# Designing a minibinder for ribosomal protein uS8

The target is small ribosomal subunit protein uS8 from Syntrophobacter fumaroxidans.

Target sequence: MAVSDPIADFLNRIKNGQKARFDKVDIPASRMKASLSRILKEEGYIKNFKLIKDDKQGIIRVQIKYGEHREGAITGIKRVSRPGCRVYVGHDEIPRVMNGMGIGIVSTSKGIMTDRQARKEGIGGELLCSIW

Starting binder sequence: EEEKTLREVLEENPGNMEVVAEIEGRKILEMLEEDGDLTEENVKFNLDYFLELMSDDPEEQKELYKGFMKAYERIKKERQ

Folding the sequences together gives this model.
């Protein structure tokens, strides 16, 4: 049975792994999920990720990032655009998350990027999620 | 000691995709090795994703390839 919202599934697996204090979580791989993983790593929300070949599409293994007192690097995640209720924003409509302390992730014609990068490029798109 | 982020590596090495890939490639390869997953198959799988995630430009991808593979050859030599 296919997952109806693969992005929500990806985000939930990371959130649940952090809640459970896991060091790593395994998620079925895709180009979209790898792009999300890169952004999370670049922005400091996960420690790292790698790809593991299997008999299917492969696995993304995400290293969850914890602070000195074992608090997770991710405070919150919100799935914004959903199947059946998509959310699109122009470059001048992209909301700031926690006054710039968090990020929005936008799917644009030039690829998946942060709200900051999308504003810099002068391009809008589908607001996939917010992370803080 | 805290490891430099991808953003920091990019900022410190502007326009030098080979060096960036050597640094970031090493991190990925060491993570594979730590879990017993450092196989030729997994190296190629990670390299393919790495190239696409880092750049759409074929010329940059050539430099990224060089850097990543340089890191891999160094790890193999160190583990002899």
């Amino acid at each position: 049975m296919a997952v109806s919202d693969p992005i929500a599934d990806f985000l939930n697996r990371i959130k649940n792994g952090q809640k459970a204090r896991f060091d790593k979580v395994d998620i079925p791989a895709s180009r979209m999920k790898a792009s999300l993983s890169r952004i999370l790593k670049e922005e400091g929300y996960i420690k790292n990720f790698k790809l593991i070949k299997d008999d299917k599409q492969g696995i993304i293994r995400v290293q969850i990032k914890y602070g000195e007192h074992r608090e997770g690097a991710i405070t919150g995640i919100k799935r914004v655009s959903r199947p059946g209720c998509r959310v699109y924003v122009g470059h001048d409509e992209i909301p700031r998350v926690m006054n710039g302390m968090g990020i929005g992730i936008v799917s644009t014609s030039k690829g998946i990027m942060t709200d900051r990068q999308a504003r810099k490029e002068g391009i809008g798109g589908e607001l996939l999620c917010s992370i803080w | 000691e805290e490891e430099k982020t991808l953003r920091e590596v990019l900022e410190e090495n502007p326009g030098n995709m080979e060096v960036v890939a050597e640094i970031e490639g090493r991190k990925i390869l060491e993570m594979l090795e730590e879990d017993g997953d450092l196989t030729e198959e997994n190296v190629k799988f990670n390299l393919d994703y790495f190239l696409e995630l880092m750049s759409d430009d074929p010329e940059e991808q050539k430099e990224l390839y060089k850097g990543f593979m340089k890191a891999y050859e160094r790890i193999k030599k160190e583990r002899q």

All structures and outcomes here come from computed predictions, not from measurements of binding.

## Helix 3 and the surface around target Leu51

What does Y49P do to binder helix 3, where Tyr49 rests against the target's Ala34 and Leu51? The modelled interface deteriorates, so the starting design remains the incumbent, the best so far and the basis for the next step. Pro49 reaches only Leu51. Proline lacks the backbone NH that a helix uses for hydrogen bonding, so helix strain probably adds to the lost packing.

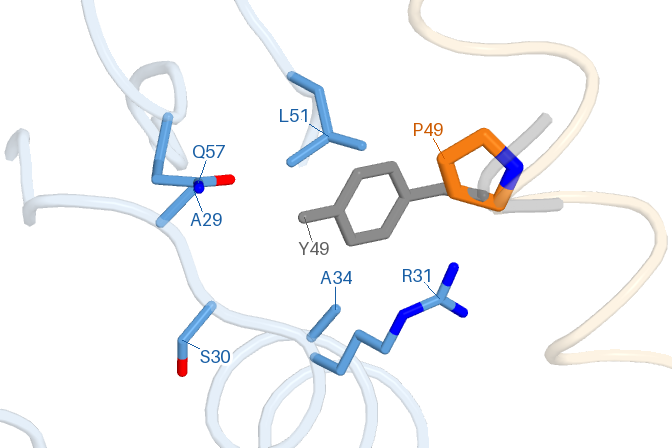
Y49P, with the old side chain gray, the new one orange and target residues, including Ala34 and Leu51, blue. Throughout, dashed lines are the polar contacts of just the one model drawn; the discussion ignores those that don't recur across predictions.

Binder Asp48, also in helix 3, has no consistent contact with the target, so how does the charge reversal D48K fare? It comes out behind in the prediction. Lys48 finds no steady partner either, and the contacts do not explain the result. Added positive charge may be unwelcome near a site rich in lysine and arginine.

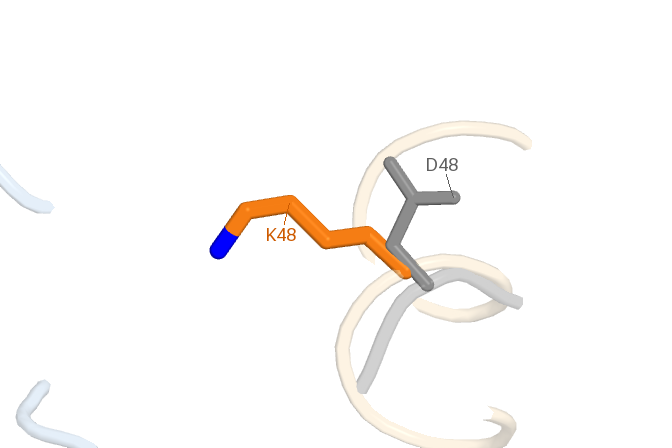
D48K, with no target residue near enough to be drawn.

What follows from N46Y, given that binder Asn46 lies against target Leu51 and hydrogen bonds to its backbone? The modelled interface deteriorates sharply. The variant cannot be placed on the target with confidence, leaving no reliable contacts to inspect. A bulky ring plausibly does not fit where a small amide meets the target's strand.

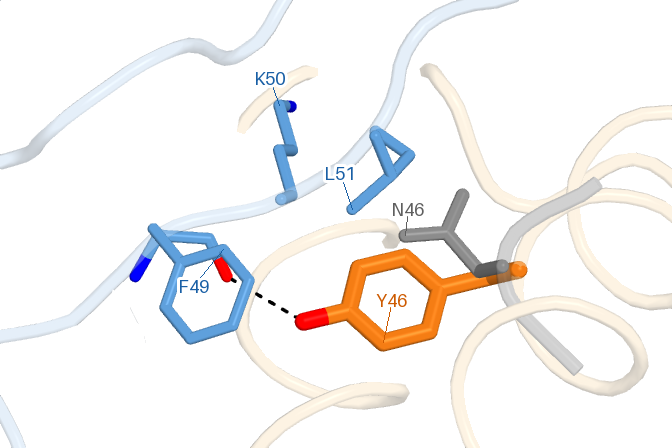
N46Y beside target Phe49, Lys50 and Leu51.

Binder Phe45 covers target Leu51, Ile52, Lys53 and Gly58. What happens when F45E replaces its ring with an acid? The design falls far behind in the prediction. Glu45 only grazes Leu51 and Lys53. Salt bridges appear from binder Glu3 to target Lys47 and from binder Glu41 to target Lys53, but they apparently cannot make up for the ring's broad packing.

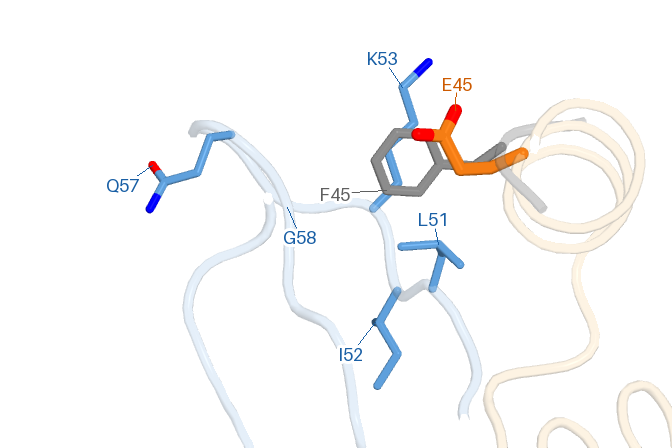
F45E with target Leu51, Ile52, Lys53 and Gly58.

How does the enlargement L53F affect a spot where binder Leu53 meets target Ala34, Ser35 and Phe49? The modelled interface deteriorates, and the starting design is still the incumbent. Phe53 keeps Phe49 and adds packing and a backbone hydrogen bond with target Arg38, but leaves Ala34 and Ser35. The ring may be too large to settle where leucine does.

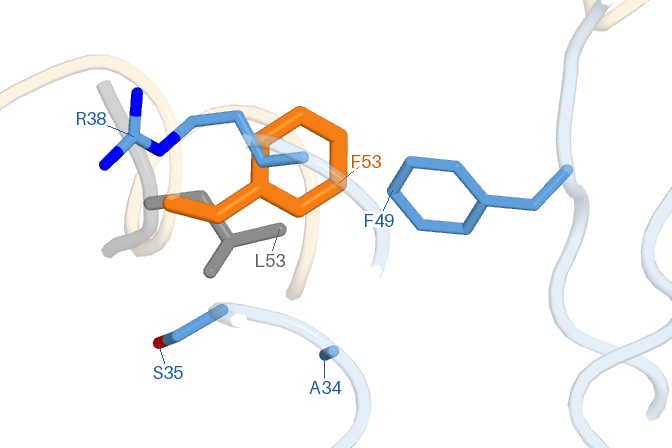
L53F among target Ala34, Ser35, Arg38 and Phe49.

## Across the target's sheet and neighbouring helix

In binder helix 2, Met31 lies across target Asn48, Phe49, Lys50 and Gln63, with a backbone hydrogen bond to Lys50. What does M31F bring? The modelled interface improves greatly, and this design becomes the incumbent. Phe31 retains those contacts and extends to target Lys24 and Arg61. Binder Lys27 gains a backbone hydrogen bond with target Asn48, although binder Glu34 now approaches the like-charged target Asp23. A flat, rigid ring probably covers the long side chains of this sheet more fully than flexible methionine.

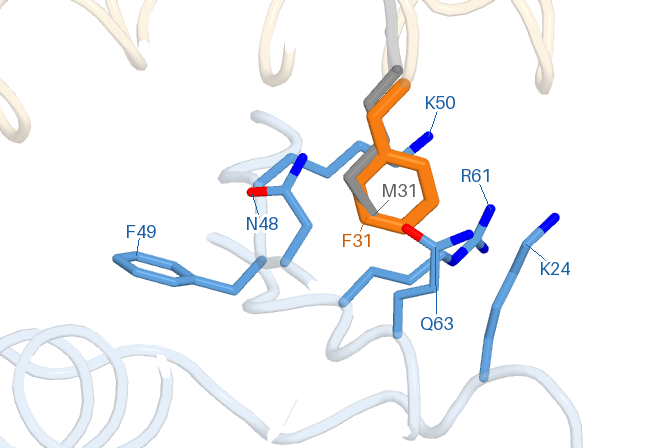
M31F against target Lys24, Asn48, Phe49, Lys50, Arg61 and Gln63.

Binder Arg7, in helix 1, touches target Glu42 and Glu43, sharing a backbone hydrogen bond with the former and a salt bridge with the latter, but it also sits near the positive target Arg116. How does R7N shift that balance? It comes out behind in the prediction. Asn7 scarcely reaches either glutamate, and binder Leu6 loses contact with target Lys41. Arginine's reach and charge pairing seem to outweigh any repulsion.

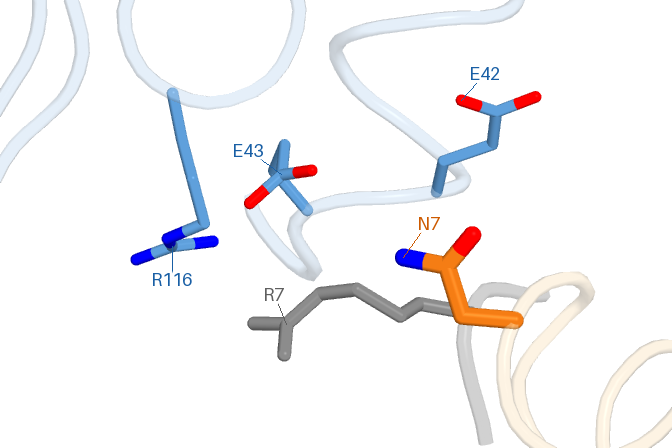
R7N near target Glu42, Glu43 and Arg116.

Back in helix 3, what does Y49L make of binder Tyr49's contacts with target Ala34 and Leu51? The prediction is about level, and the incumbent stays. Leu49 touches both residues, while binder Phe45 slips off target Gly58 and binder Leu53 off target Ser35. A helix-friendly hydrophobic side chain appears sufficient here, even without a ring.

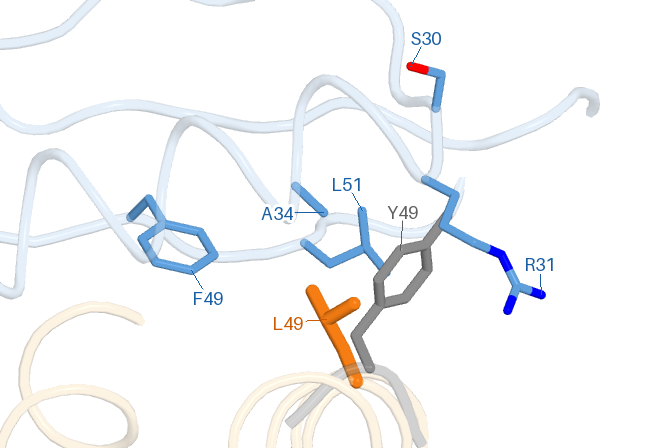
Y49L facing target Ala34 and Leu51.

What if N46S shortens binder Asn46, which both presses on target Leu51 and hydrogen bonds to its backbone? The modelled interface deteriorates by a wide margin. Ser46 keeps the hydrogen bond but loses the packing, while binder Asn42 picks up target Ile52. Taken with the tyrosine result, this suggests that the position needs a closely matched size as well as a hydrogen bond.

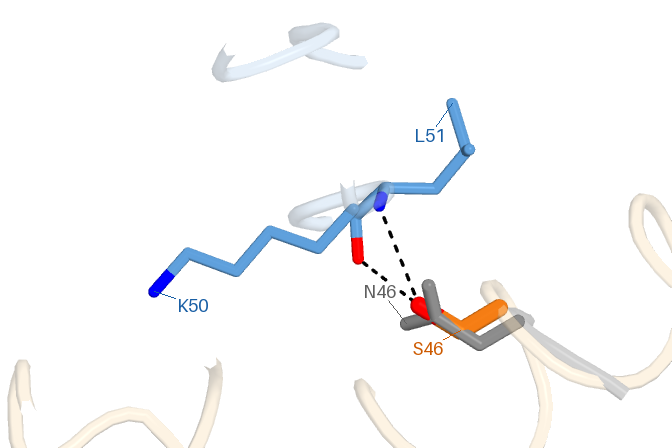
N46S next to target Lys50 and Leu51.

In helix 1, binder Leu6 leans on target Lys41 and Glu42. How does the unbranched side chain of L6M compare? It comes out ahead in the prediction, so the incumbent now carries L6M and M31F. Met6 keeps both contacts and adds target Arg38, and binder Leu10 comes against target Glu42. Methionine's length and flexibility likely let it follow the target helix further.

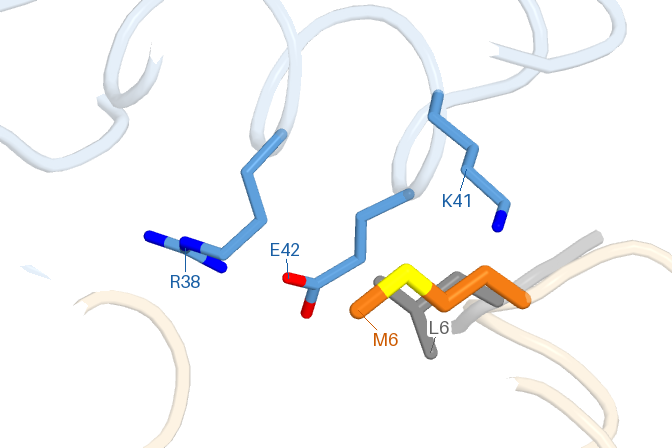
L6M alongside target Arg38, Lys41 and Glu42.

## Aromatic and acidic side chains of helix 3

What is the effect of Y49W, which enlarges the binder ring lying on target Ala34 and Leu51? The modelled interface is essentially unchanged, and Tyr49 is retained. Trp49 holds both contacts and adds target Arg31. Elsewhere, binder Glu41 forms a salt bridge with target Lys53, while binder Leu53 loses target Arg38. With leucine also level, extra bulk here seems to offer little.

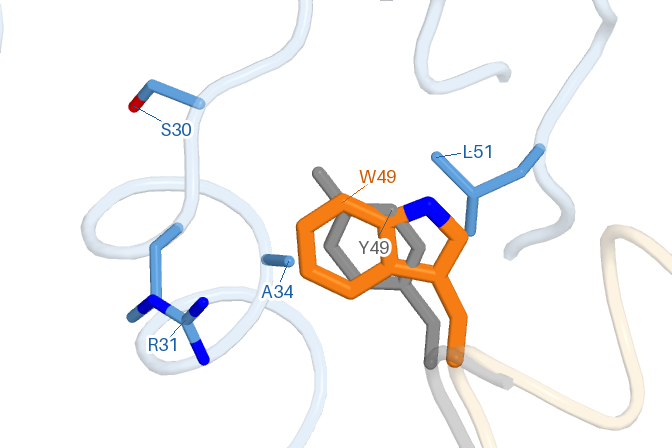
Y49W with target Arg31, Ala34 and Leu51.

F45Y adds a hydroxyl to the binder ring that spans target Leu51, Ile52, Lys53 and Gly58. Where does this step land? It draws roughly even in the prediction and is not kept. Tyr45 preserves the packing from Leu51 to Lys53 and trades Gly58 for a hydrogen bond to the backbone of target Gln57. Set beside F45E, this points to the ring as the useful feature.

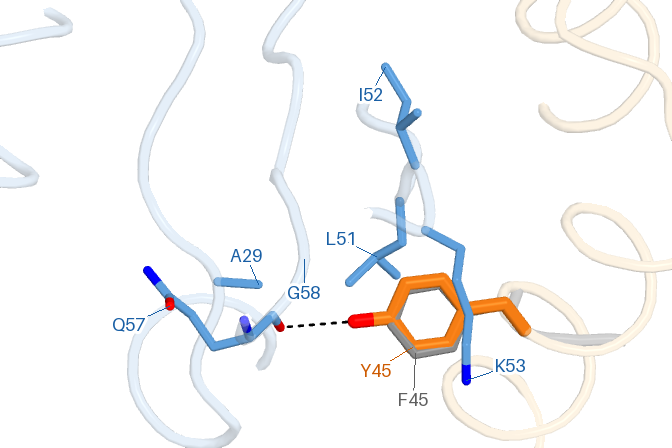
F45Y beside target Leu51, Ile52, Lys53, Gln57 and Gly58.

Binder Glu52 lies along target Arg31 and forms a salt bridge with it. What happens when E52S removes the charge? The modelled interface holds about steady, leaving the incumbent in place. Ser52 hydrogen bonds to Arg31, and binder Leu53 loses its packing with target Arg38. The salt bridge may be worth little more than a neutral polar contact.

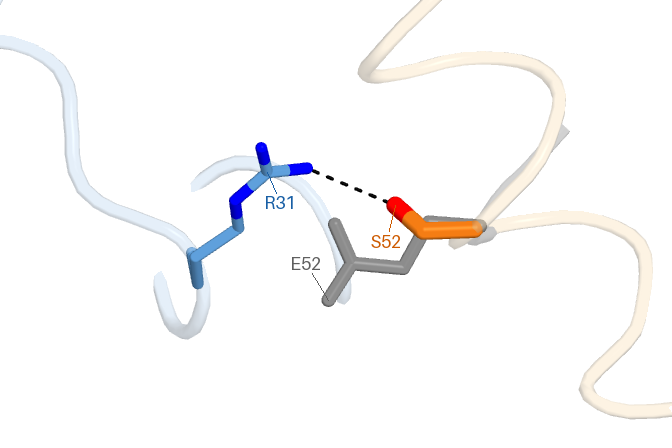
E52S opposite target Arg31.

## Contacts with the target's lysines and arginines

In helix 2, binder Asp35 forms salt bridges with target Lys24, Lys50 and Arg61 and rests on Lys50. How does the similarly shaped amide of D35N fare? It comes out far behind in the prediction. Asn35 still touches Lys24 and Lys50 and hydrogen bonds to Lys50 and Arg61, but the salt bridges vanish, as does that between binder Glu34 and target Lys24. Since the shape hardly differs, negative charge is probably what this positive cluster requires.

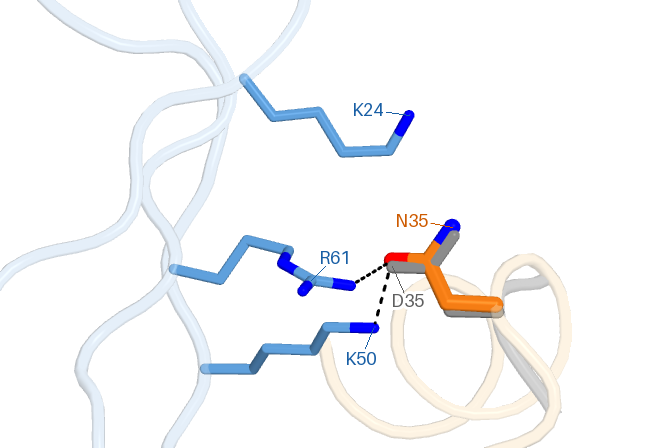
D35N amid target Lys24, Lys50 and Arg61.

What does E52D do by shortening the helix 3 acid paired with target Arg31? The prediction barely moves, and the incumbent keeps Glu52. Asp52 maintains the packing and the salt bridge, though the backbone hydrogen bond between binder Arg7 and target Glu42 disappears. As with serine, the flexible arginine seems able to accommodate a shorter partner.

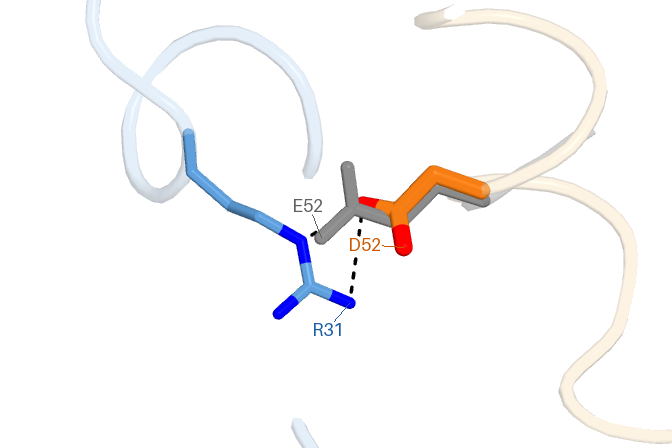
E52D with target Arg31.

Binder Glu34, in helix 2, makes a salt bridge with target Lys24 in the incumbent. What comes of neutralizing it with E34Q? The modelled interface stays much the same, and the change is set aside. Gln34 only brushes target Gln63, and binder Arg7 loses its backbone hydrogen bond to target Glu42. This salt bridge appears dispensable, perhaps because binder Asp35 already pairs with Lys24.

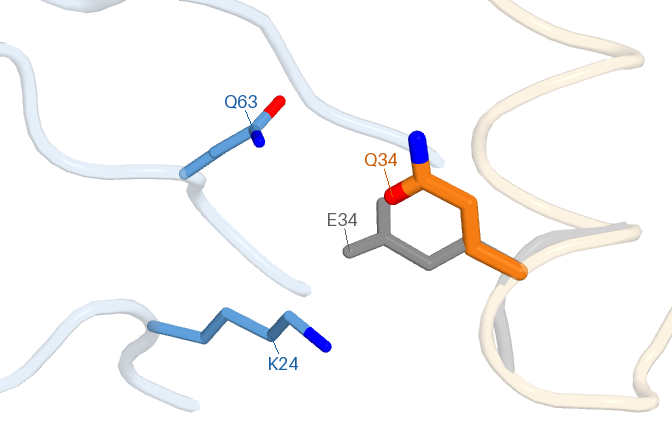
E34Q near target Lys24 and Gln63.

In helix 3, binder Asn42 hydrogen bonds to the backbone of target Lys53. How does the nonpolar change N42M compare? It is about even in the prediction, so Asn42 remains. Met42 lies against target Ile52 and Lys53, binder Glu41 gains a salt bridge to Lys53, and binder Phe45 loses target Gly58. The new contacts may roughly offset those given up.

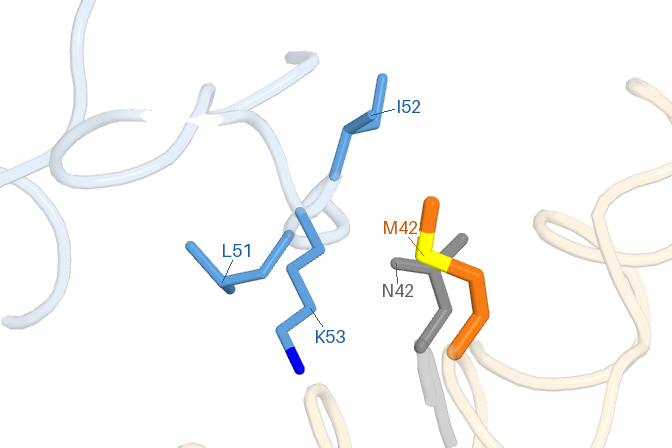
N42M alongside target Leu51, Ile52 and Lys53.

What happens when E24D shortens binder Glu24, the helix 2 acid that pairs with target Lys41? The modelled interface deteriorates, and the incumbent stands. Asp24 keeps the salt bridge, but binder Met6 loses target Arg38 and Lys41, and binder Glu34 loses its bridge to target Lys24. Reaching a shorter acid may draw Lys41, or the binder itself, out of a position that suits the neighbouring contacts.

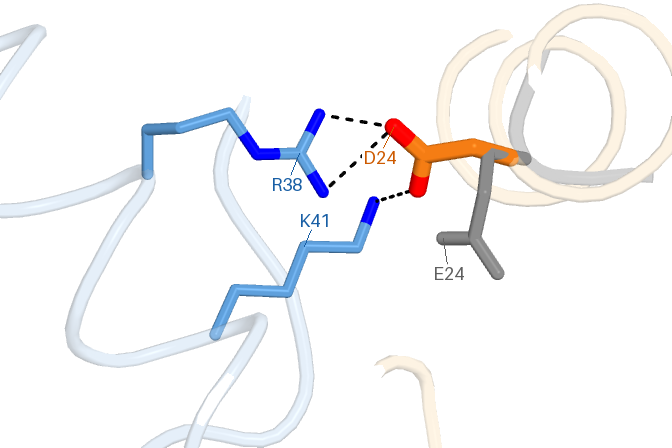
E24D with target Arg38 and Lys41.

How does E34L fare, putting a hydrophobic side chain where binder Glu34 pairs with target Lys24? It comes out behind in the prediction and is dropped. Leu34 makes only glancing contact with Lys24, and the backbone hydrogen bond from binder Arg7 to target Glu42 is lost. Glutamine gives up the same bond and salt bridge without a clear cost, so a likelier cause is a nonpolar group left exposed in polar surroundings.

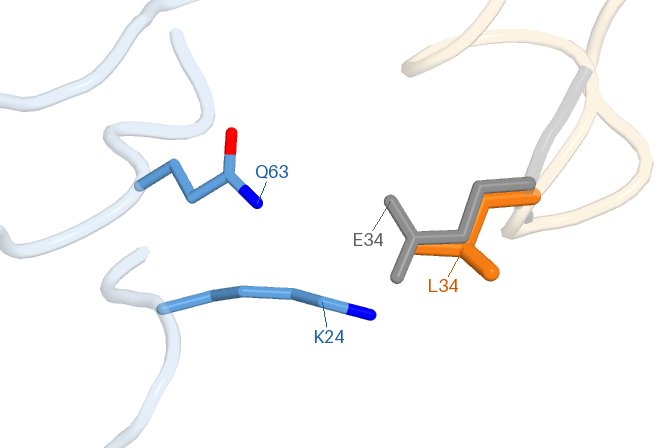
E34L beside target Lys24 and Gln63.

## The whole interface

The best design carries L6M and M31F and comes out far ahead of the start in the prediction, with a confidently modelled interface.

Final binder sequence: EEEKTMREVLEENPGNMEVVAEIEGRKILEFLEEDGDLTEENVKFNLDYFLELMSDDPEEQKELYKGFMKAYERIKKERQ

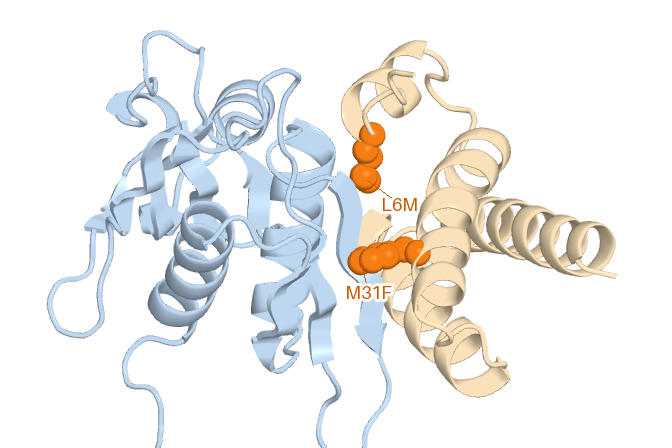
The final complex, with the target pale blue, the binder pale orange and the side chains changed by L6M and M31F as orange spheres.

The predictions favor a binder that covers the target's sheet with aromatic rings: phenylalanine at binder position 31, over the region around target Lys50, and phenylalanine or tyrosine at 45, along target Leu51 to Lys53. They also strongly favor binder Asn46, sized to fit against target Leu51 and bond to its backbone, and the negative charge of binder Asp35 among target Lys24, Lys50 and Arg61. Along the target helix from Arg38 to Glu43, they prefer side chains with reach, namely binder Met6, Arg7 and Glu24.

Other binder positions allow more choice. Tyrosine, leucine and tryptophan fare alike at 49, as do glutamate, aspartate and serine at 52, asparagine and methionine at 42, and glutamate and glutamine at 34. The predictions weigh most heavily against resizing Asn46, neutralizing Asp35 or putting an acid at 45. They also disfavor proline at 49, lysine at 48, phenylalanine at 53, leucine at 34 and the shorter side chains tried at 7 and 24.